# A nanobody against the strands and loops of phosphate acetyltransferase

How does a binder grip a surface where small polar side chains, charges and nonpolar groups sit side by side? Covering the nonpolar parts releases water, but every polar group buried along the way needs a new partner. This is the problem at a site on phosphate acetyltransferase from Hyphomicrobiales, where strands rich in threonine meet loops bearing histidine and leucine. All structures and changes in binding described here come from computation, not measurement.

Target sequence: MRIGARASVSRRFEPAEIAAFHRLAGAPEADASTVPEPLVAGMISHLLGVELPGRGTNYLKQSLDFHHAAPASRALVASVEITRLRPEKHLCDLATTVTCDDGRLIATGRALVYVEDVASREPAPDREAS

Starting nanobody: DVQLVESGGGLVQAGGSLRVSCAASGRTSSLIRMGWFRQAPGKEREFVAAILLIVGIPYYADSVKGRFTISRDSAKNTVYLQMNSLKPEDTAVYYCAASTDTEYVFSSEESAFDYWGQGTQVTVSS

Predicted structure:
Amino acid sequence: MRIGARASVSRRFEPAEIAAFHRLAGAPEADASTVPEPLVAGMISHLLGVELPGRGTNYLKQSLDFHHAAPASRALVASVEITRLRPEKHLCDLATTVTCDDGRLIATGRALVYVEDVASREPAPDREAS
Amino acid sequence: DVQLVESGGGLVQAGGSLRVSCAASGRTSSLIRMGWFRQAPGKEREFVAAILLIVGIPYYADSVKGRFTISRDSAKNTVYLQMNSLKPEDTAVYYCAASTDTEYVFSSEESAFDYWGQGTQVTVSS
Repeated sequence: MRIGARASVSRRFEPAEIAAFHRLAGAPEADASTVPEPLVAGMISHLLGVELPGRGTNYLKQSLDFHHAAPASRALVASVEITRLRPEKHLCDLATTVTCDDGRLIATGRALVYVEDVASREPAPDREAS
Repeated sequence: DVQLVESGGGLVQAGGSLRVSCAASGRTSSLIRMGWFRQAPGKEREFVAAILLIVGIPYYADSVKGRFTISRDSAKNTVYLQMNSLKPEDTAVYYCAASTDTEYVFSSEESAFDYWGQGTQVTVSS
């Protein structure tokens, strides 16, 4: 892991999946034409836990600002970038975004994570706070 | 409001490299993207590259892919265009551009960029 390392995942949510989420959340009549914010945020959580930093990652803090509703049936791309590493504390800071294939910036934010397995990282003795 | 100042232009031999920089000042917290356009004599200004500032996602014109790299500093107020394997056809005035628009964040159209620098000359001799 290095400052500036990036990962992304692309996914679309179909109305049937969105309706299933609404039923589970106790709102079966809710609109299925837009992707609920928790599902959009879940793309970032998945990316952090699977790709970068990957397994052994624990969320400490997350903030997200939503700029546009995410439409159903369109490709959404979640992206993360390492902005700071504190290996002595097992901490990693990331910038996060979600974009839509229609060009809209759906969400921006930051994540702070604890990385339990530092042995899989390259040494980063000169990664300073930005 | 927002000012953009380019630097780093100059004369270089074909096959060489050059790095140009753009510093943004003023009300920079609202900027979503920064990038580069270029204009050769007698031609229309054309898109070169841009970067989404919060997560450094770059995008490029086809003519420069693989040769040019856009990046930004940790404060996200300065962008750099590293130009490698330069050709005489890359000779142009290079303009920094920036946008606050959240609706068209990967557009290559001039109209999608709100702020412009004064340009820096890049000349590639054969």

Numbering runs sequentially along each chain and follows no antibody scheme. Changes are always in the binder, and each mutant is compared with the template, the best design so far.

## CDR2 on the strands, CDR3 on the loops

Changing valine 55 to arginine and glycine 56 to glutamate, both in CDR2, is predicted to diminish binding sharply. In the template, Val55 rests on target Ser79, Glu81, Ala95, Thr96 and Thr97, while the Gly56 backbone hydrogen-bonds to target Arg6 and Glu81. The mutant cannot be placed reliably, perhaps because long, charged side chains overcrowd this close fit.

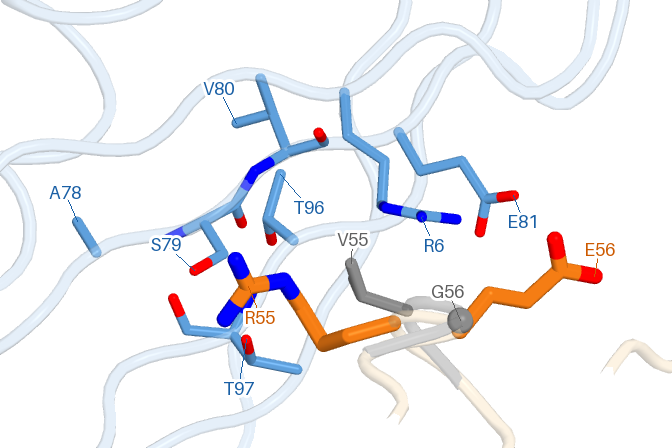
Valine 55 to arginine and glycine 56 to glutamate, overlaid on the template pose near target Arg6, Ser79, Glu81 and Thr97, with old side chains gray, new ones orange and target residues blue. The close-ups each come from a single predicted structure, whose polar contacts are dashed; the discussion ignores those that don't recur across predictions.

The next mutant takes glycine 56 to asparagine, proline 58 to isoleucine and, in CDR3, threonine 102 to valine. Predicted binding falls steeply, and the binder's position becomes uncertain. Pro58 has no lasting contact, but Thr102 hydrogen-bonds to target His68 through both side chain and backbone, and pairs backbones with target Leu105. Valine keeps its shape but lacks its hydroxyl, one possible cause among these changes.

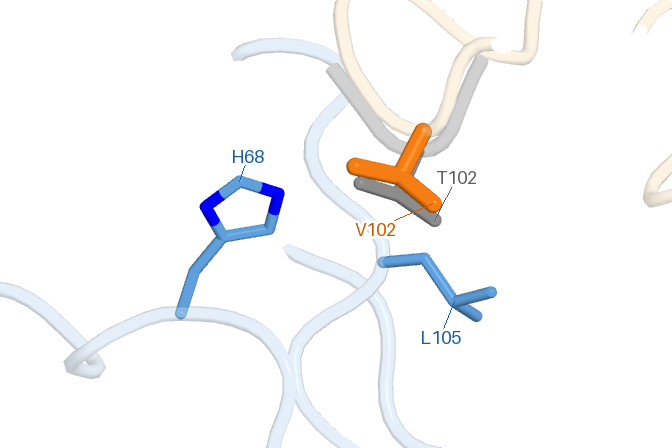
Threonine 102 to valine, overlaid on the template pose beside target His68 and Leu105.

Tyrosine 104 to proline, in CDR3, is predicted to diminish binding. Either residue only grazes target Gly103, yet binder Thr102 loses its backbone hydrogen bond to target His68. Proline's constrained backbone probably distorts the surrounding loop.

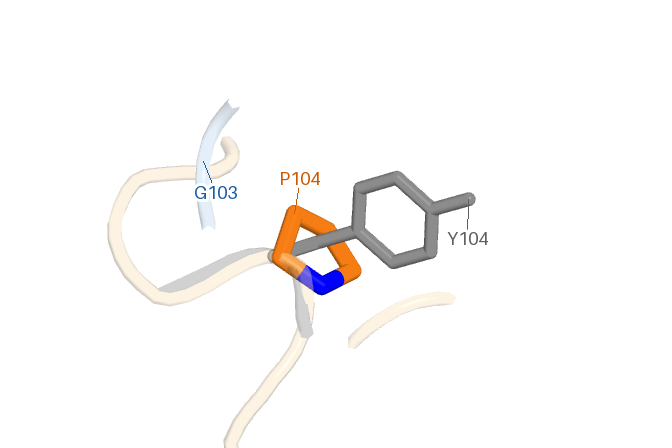
Tyrosine 104 to proline, beside target Gly103.

Together, leucine 52 to tyrosine, valine 55 to leucine and phenylalanine 106 to isoleucine are predicted to diminish binding greatly. In the template, Leu52 of CDR2 skims target Thr97, Thr99 and Leu105, and Phe106 of CDR3 leans on target Thr99. No dependable complex emerges. The new side chains are largely nonpolar too, so shape may be the difficulty.

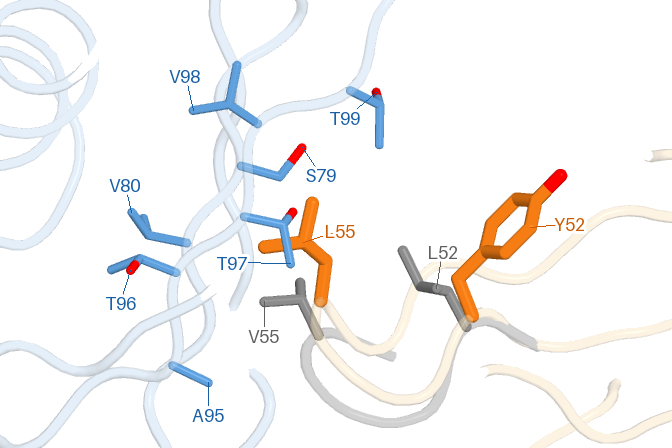
Valine 55 to leucine and leucine 52 to tyrosine, overlaid on the template pose along target Ser79, Ala95, Thr97 and Thr99.

With glycine 56 to asparagine, threonine 102 to asparagine and valine 105 to isoleucine, predicted binding again drops steeply. All three positions make backbone hydrogen bonds in the template, Val105 with target Gly103. The mutant has no convincing placement, and the repeated change at 56 prevents a verdict on the other two.

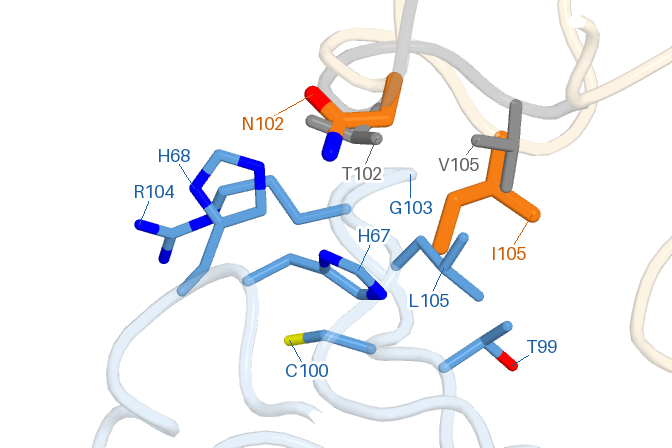
Threonine 102 to asparagine and valine 105 to isoleucine, overlaid on the template pose near target His68, Gly103 and Leu105.

## The middle of CDR3 and its surroundings

Glutamate 103 to threonine is predicted to boost binding. The glutamate lies against target His68, whereas Thr103 forms a hydrogen bond between its backbone and that of target Arg104. A shorter, neutral side chain may let the two loops settle together, and it removes a negative charge from the vicinity of target Asp102. This mutant becomes the template.

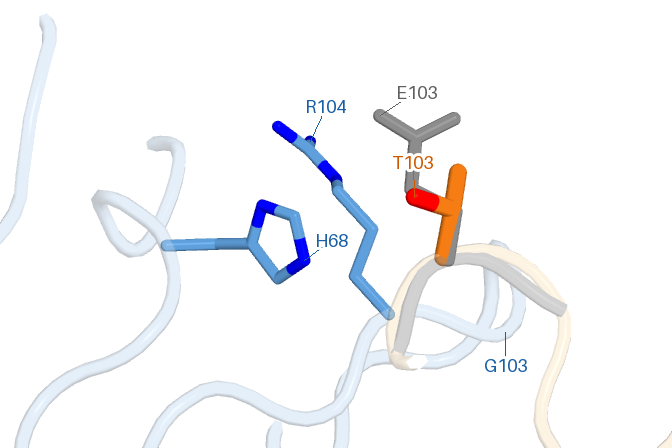
Glutamate 103 to threonine, with target His68, Gly103 and Arg104.

Combining isoleucine 54 to valine, threonine 100 to alanine and tyrosine 104 to asparagine is predicted to boost binding further. Val54 in CDR2 keeps the contact with target Thr108, and position 100 in CDR3 makes no consistent contact either way. Where Tyr104 brushes target Asp102 and Gly103, Asn104 pairs backbones with that glycine, although binder Thr103 gives up its bond to target Arg104. This exchange does not clearly explain the gain, and no single change can be credited. All three enter the template.

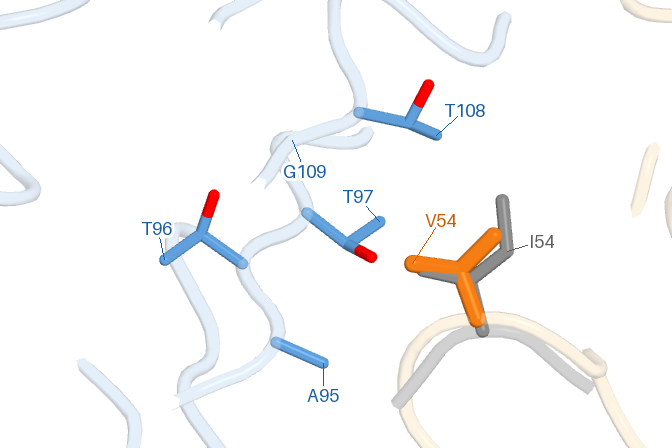
Isoleucine 54 to valine, near target Ala95, Thr97 and Thr108.

A large loss of binding is predicted for proline 58 to phenylalanine, threonine 102 to serine and threonine 103 to arginine. The template's Pro58 and Thr103 touch the target only lightly, while Thr102 nestles against target His67 and Leu105. Serine keeps the hydroxyl but drops the methyl, and arginine could repel target Arg104. With no trustworthy model of the complex, these remain guesses.

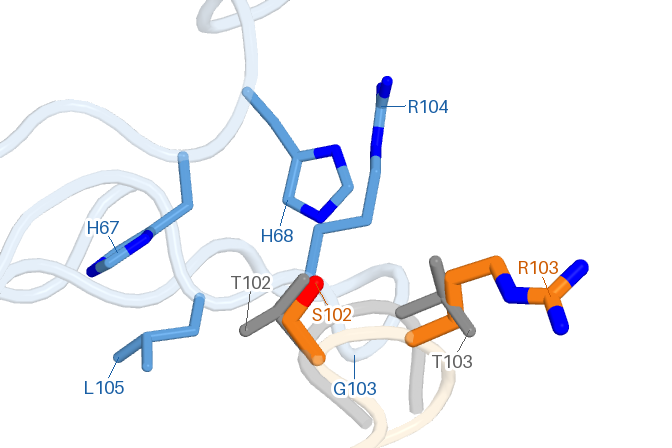
Threonine 102 to serine and threonine 103 to arginine, overlaid on the template pose by target His67, His68, Arg104 and Leu105.

## CDR3 beside target Thr99

Valine 105 to leucine is predicted to diminish binding. Leucine retains the backbone bond to target Gly103 and adds contact with target Thr99, Gly103, Arg104 and Leu105, but binder Phe106 loses its hold on Thr99. The longer side chain seems to gain its contacts by displacing a more useful neighbor.

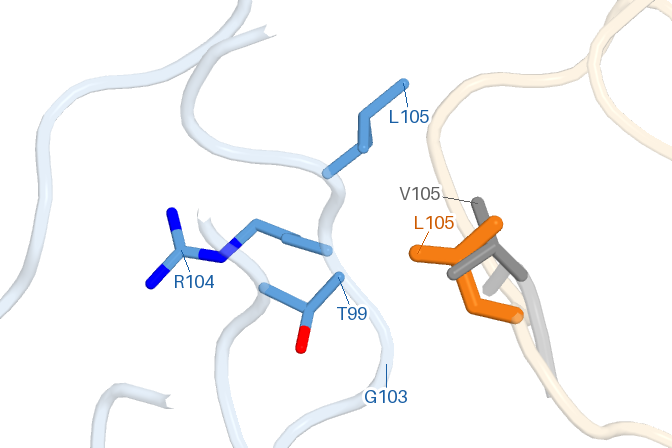
Valine 105 to leucine, among target Thr99, Gly103, Arg104 and Leu105.

For phenylalanine 106 to serine, the prediction is greatly diminished binding. Serine does not replace the ring's contact with target Thr99. The nanobody also moves, and its Val55 separates from target Ser79 and Val80, which suggests that the ring helps position the whole binder.

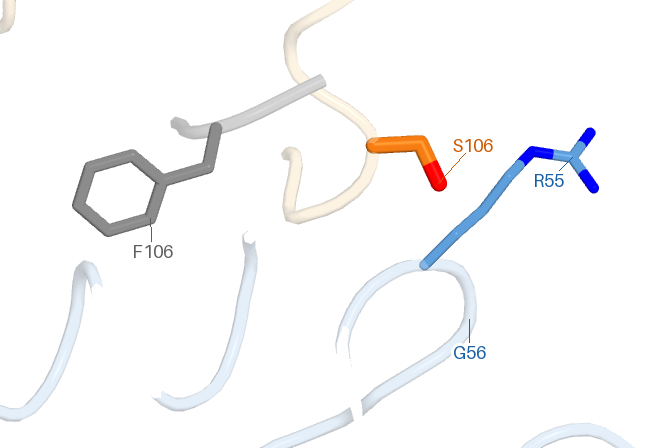
Phenylalanine 106 to serine, with the template laid onto the mutant's pose and target Arg55 and Gly56 drawn.

## The backbone contacts of CDR2 and CDR3

Glycine 56 to leucine is predicted to diminish binding severely. The template's backbone bonds to target Arg6 and Glu81 give way to an unresolved placement. This isolates position 56, where a bulky side chain probably blocks the close approach that glycine allows.

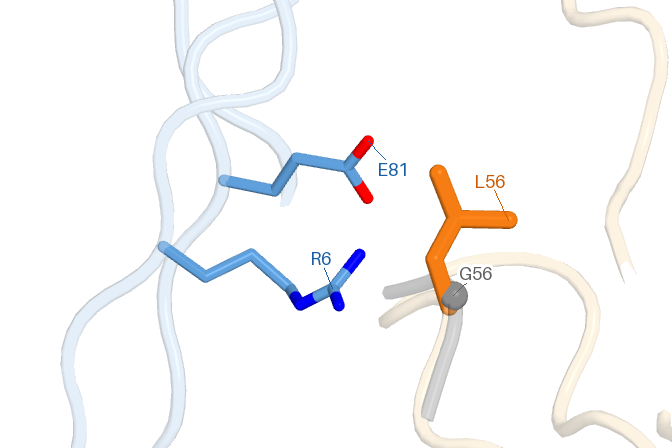
Glycine 56 to leucine, overlaid on the template pose at target Arg6 and Glu81.

Predicted binding falls a long way with valine 105 to glutamine, and the complex cannot be modelled with confidence. Valine sits where the binder's backbone meets target Gly103. Like leucine, glutamine may be too long here, and it also brings an amide that needs partners.

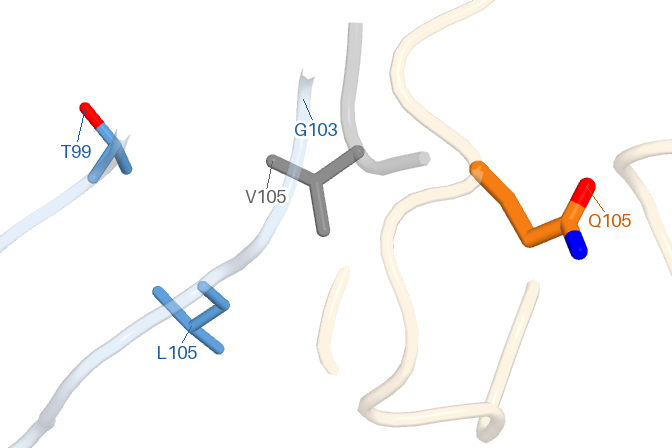
Glutamine in place of valine 105, overlaid on the template pose near target Thr99, Gly103 and Leu105.

Pairing valine 54 to proline with glycine 56 to serine is predicted to diminish binding. Pro54 reaches target Ala95 as well as Thr108, and Ser56 keeps the backbone bonds while adding a side-chain hydrogen bond to target Glu81. However, framework Arg72 of the binder loses its salt bridge to that glutamate. The new contacts may not repay the loss.

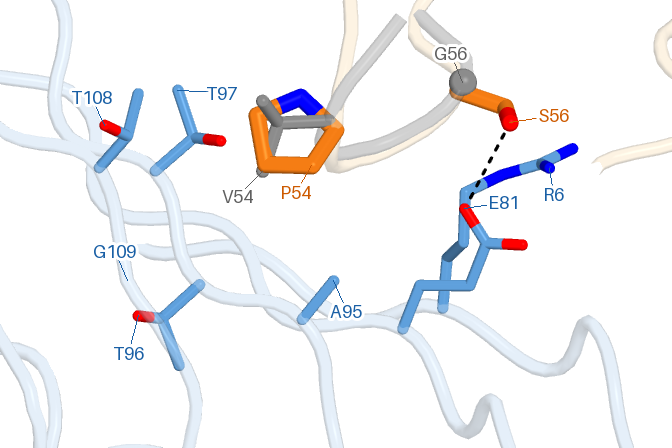
Valine 54 to proline and glycine 56 to serine, with target Arg6, Glu81, Ala95 and Thr108.

Valine 55 to isoleucine with phenylalanine 106 to tyrosine also diminishes predicted binding. Ile55 still meets target Ser79, Val80, Glu81 and Thr97 but leaves Ala95 and Thr96, and Tyr106 only skims target Thr99. Each side chain grows by one small group and loses contact, suggesting closely matched shapes in the template.

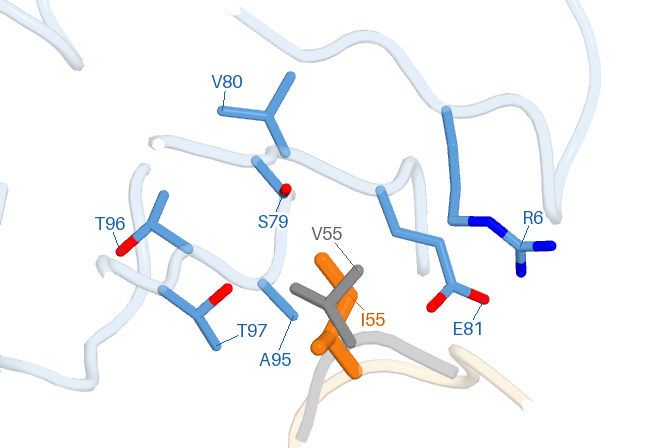
Valine 55 to isoleucine, over target Ser79, Val80, Glu81 and Ala95 to Thr97.

Glycine 56 to aspartate, valine 105 to isoleucine and phenylalanine 106 to tryptophan are jointly predicted to diminish binding heavily, leaving no credible arrangement. Aspartate would put a negative charge beside target Glu81, while the other changes add bulk near target Gly103 and Thr99. Any of these could be responsible.

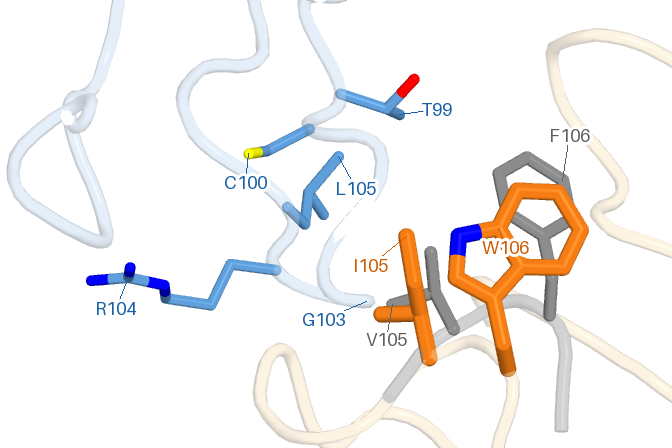
Valine 105 to isoleucine and phenylalanine 106 to tryptophan, near target Thr99, Gly103 and Leu105.

Changing threonine 103 to leucine, asparagine 104 to aspartate and valine 105 to glycine brings a steep predicted decline. In the template, Asn104 and Val105 both pair backbones with target Gly103. The mutant's placement is unreliable, possibly because glycine loosens the loop or aspartate repels target Asp102.

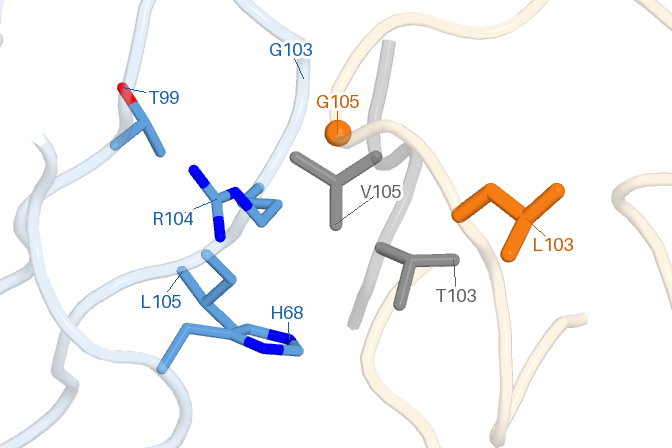
Threonine 103 to leucine and valine 105 to glycine, overlaid on the template pose by target His68, Gly103, Arg104 and Leu105.

## CDR1 beside target Leu105

Isoleucine 32 to leucine, valine 55 to tyrosine and isoleucine 57 to alanine are predicted to diminish binding greatly. The template's Ile32 lies against target Leu105, and Ile57 of CDR2 brushes target Ser79. No reliable complex is found. A large ring in valine's close-fitting place on the strands is a plausible cause, though it is not tested alone.

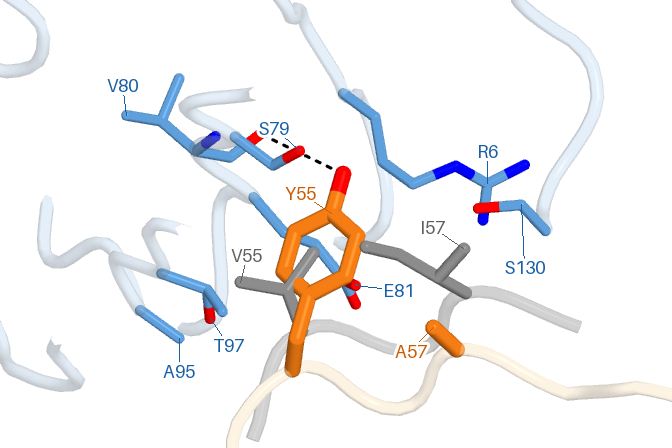
Valine 55 to tyrosine and isoleucine 57 to alanine, overlaid on the template pose near target Ser79, Glu81 and Thr97.

Isoleucine 32 to phenylalanine with alanine 112 to serine is predicted to boost binding. Phe32 keeps the contact with target Leu105 and extends to target His67 and Thr108, while binder Val105 now also rests against that leucine. Position 112 in CDR3 has no lasting contact before or after. The broader ring is the likelier explanation, but the changes are tested only together, and both are kept.

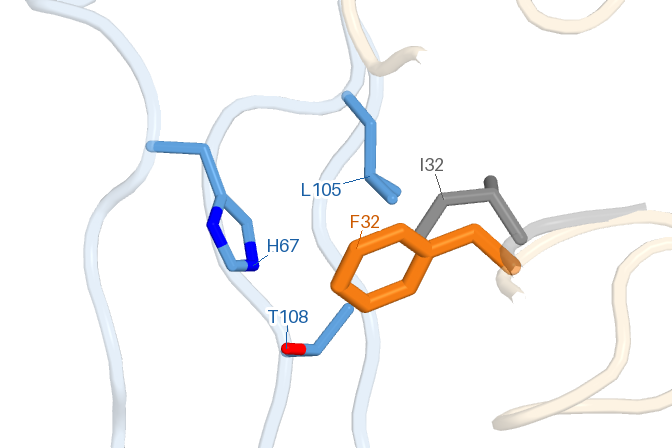
Isoleucine 32 to phenylalanine, with target His67, Leu105 and Thr108.

## What this target wants

That last mutant is the best design overall, with a confidently modelled interface and predicted binding far above that of the start. It carries Phe32, Val54, Ala100, Thr103, Asn104 and Ser112.

Final nanobody: DVQLVESGGGLVQAGGSLRVSCAASGRTSSLFRMGWFRQAPGKEREFVAAILLVVGIPYYADSVKGRFTISRDSAKNTVYLQMNSLKPEDTAVYYCAASADTTNVFSSEESSFDYWGQGTQVTVSS

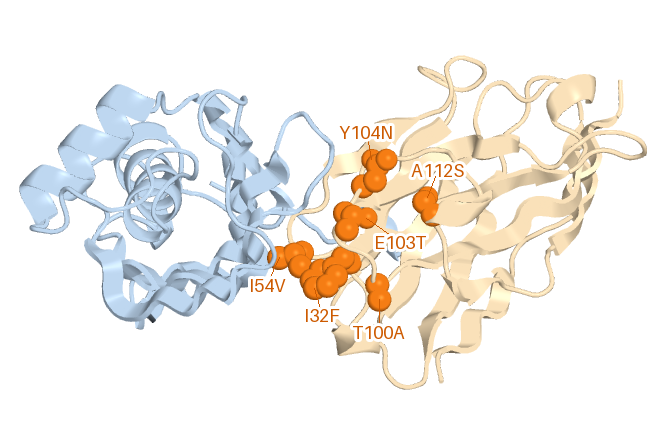
The final complex, with the target pale blue, the binder pale orange and side chains that differ from the start shown as orange spheres.

On the strands, the predictions favor compact binder residues: valine at 54 against target Thr108, valine at 55 across the patch around target Val80 and Thr96, and glycine at 56 offering its backbone to target Arg6 and Glu81. Binder Arg72 should remain free to pair with that glutamate.

Along the target's loops, they favor threonine at binder position 102, with its hydroxyl for target His68 and its backbone for target Leu105. Small neutral polar residues suit 103 and 104, and valine at 105 pairs backbones with target Gly103. Phenylalanine fits at 106 against target Thr99, and at 32 across target His67, Leu105 and Thr108.

The predictions argue against proline at 104, longer side chains at 55 or 105, any tested side chain at 56, and replacing Thr102 or Phe106, although several of these changes appear only in combination. Added contacts are expected to help most when they leave the existing hydrogen bonds, salt bridge and ring contact in place.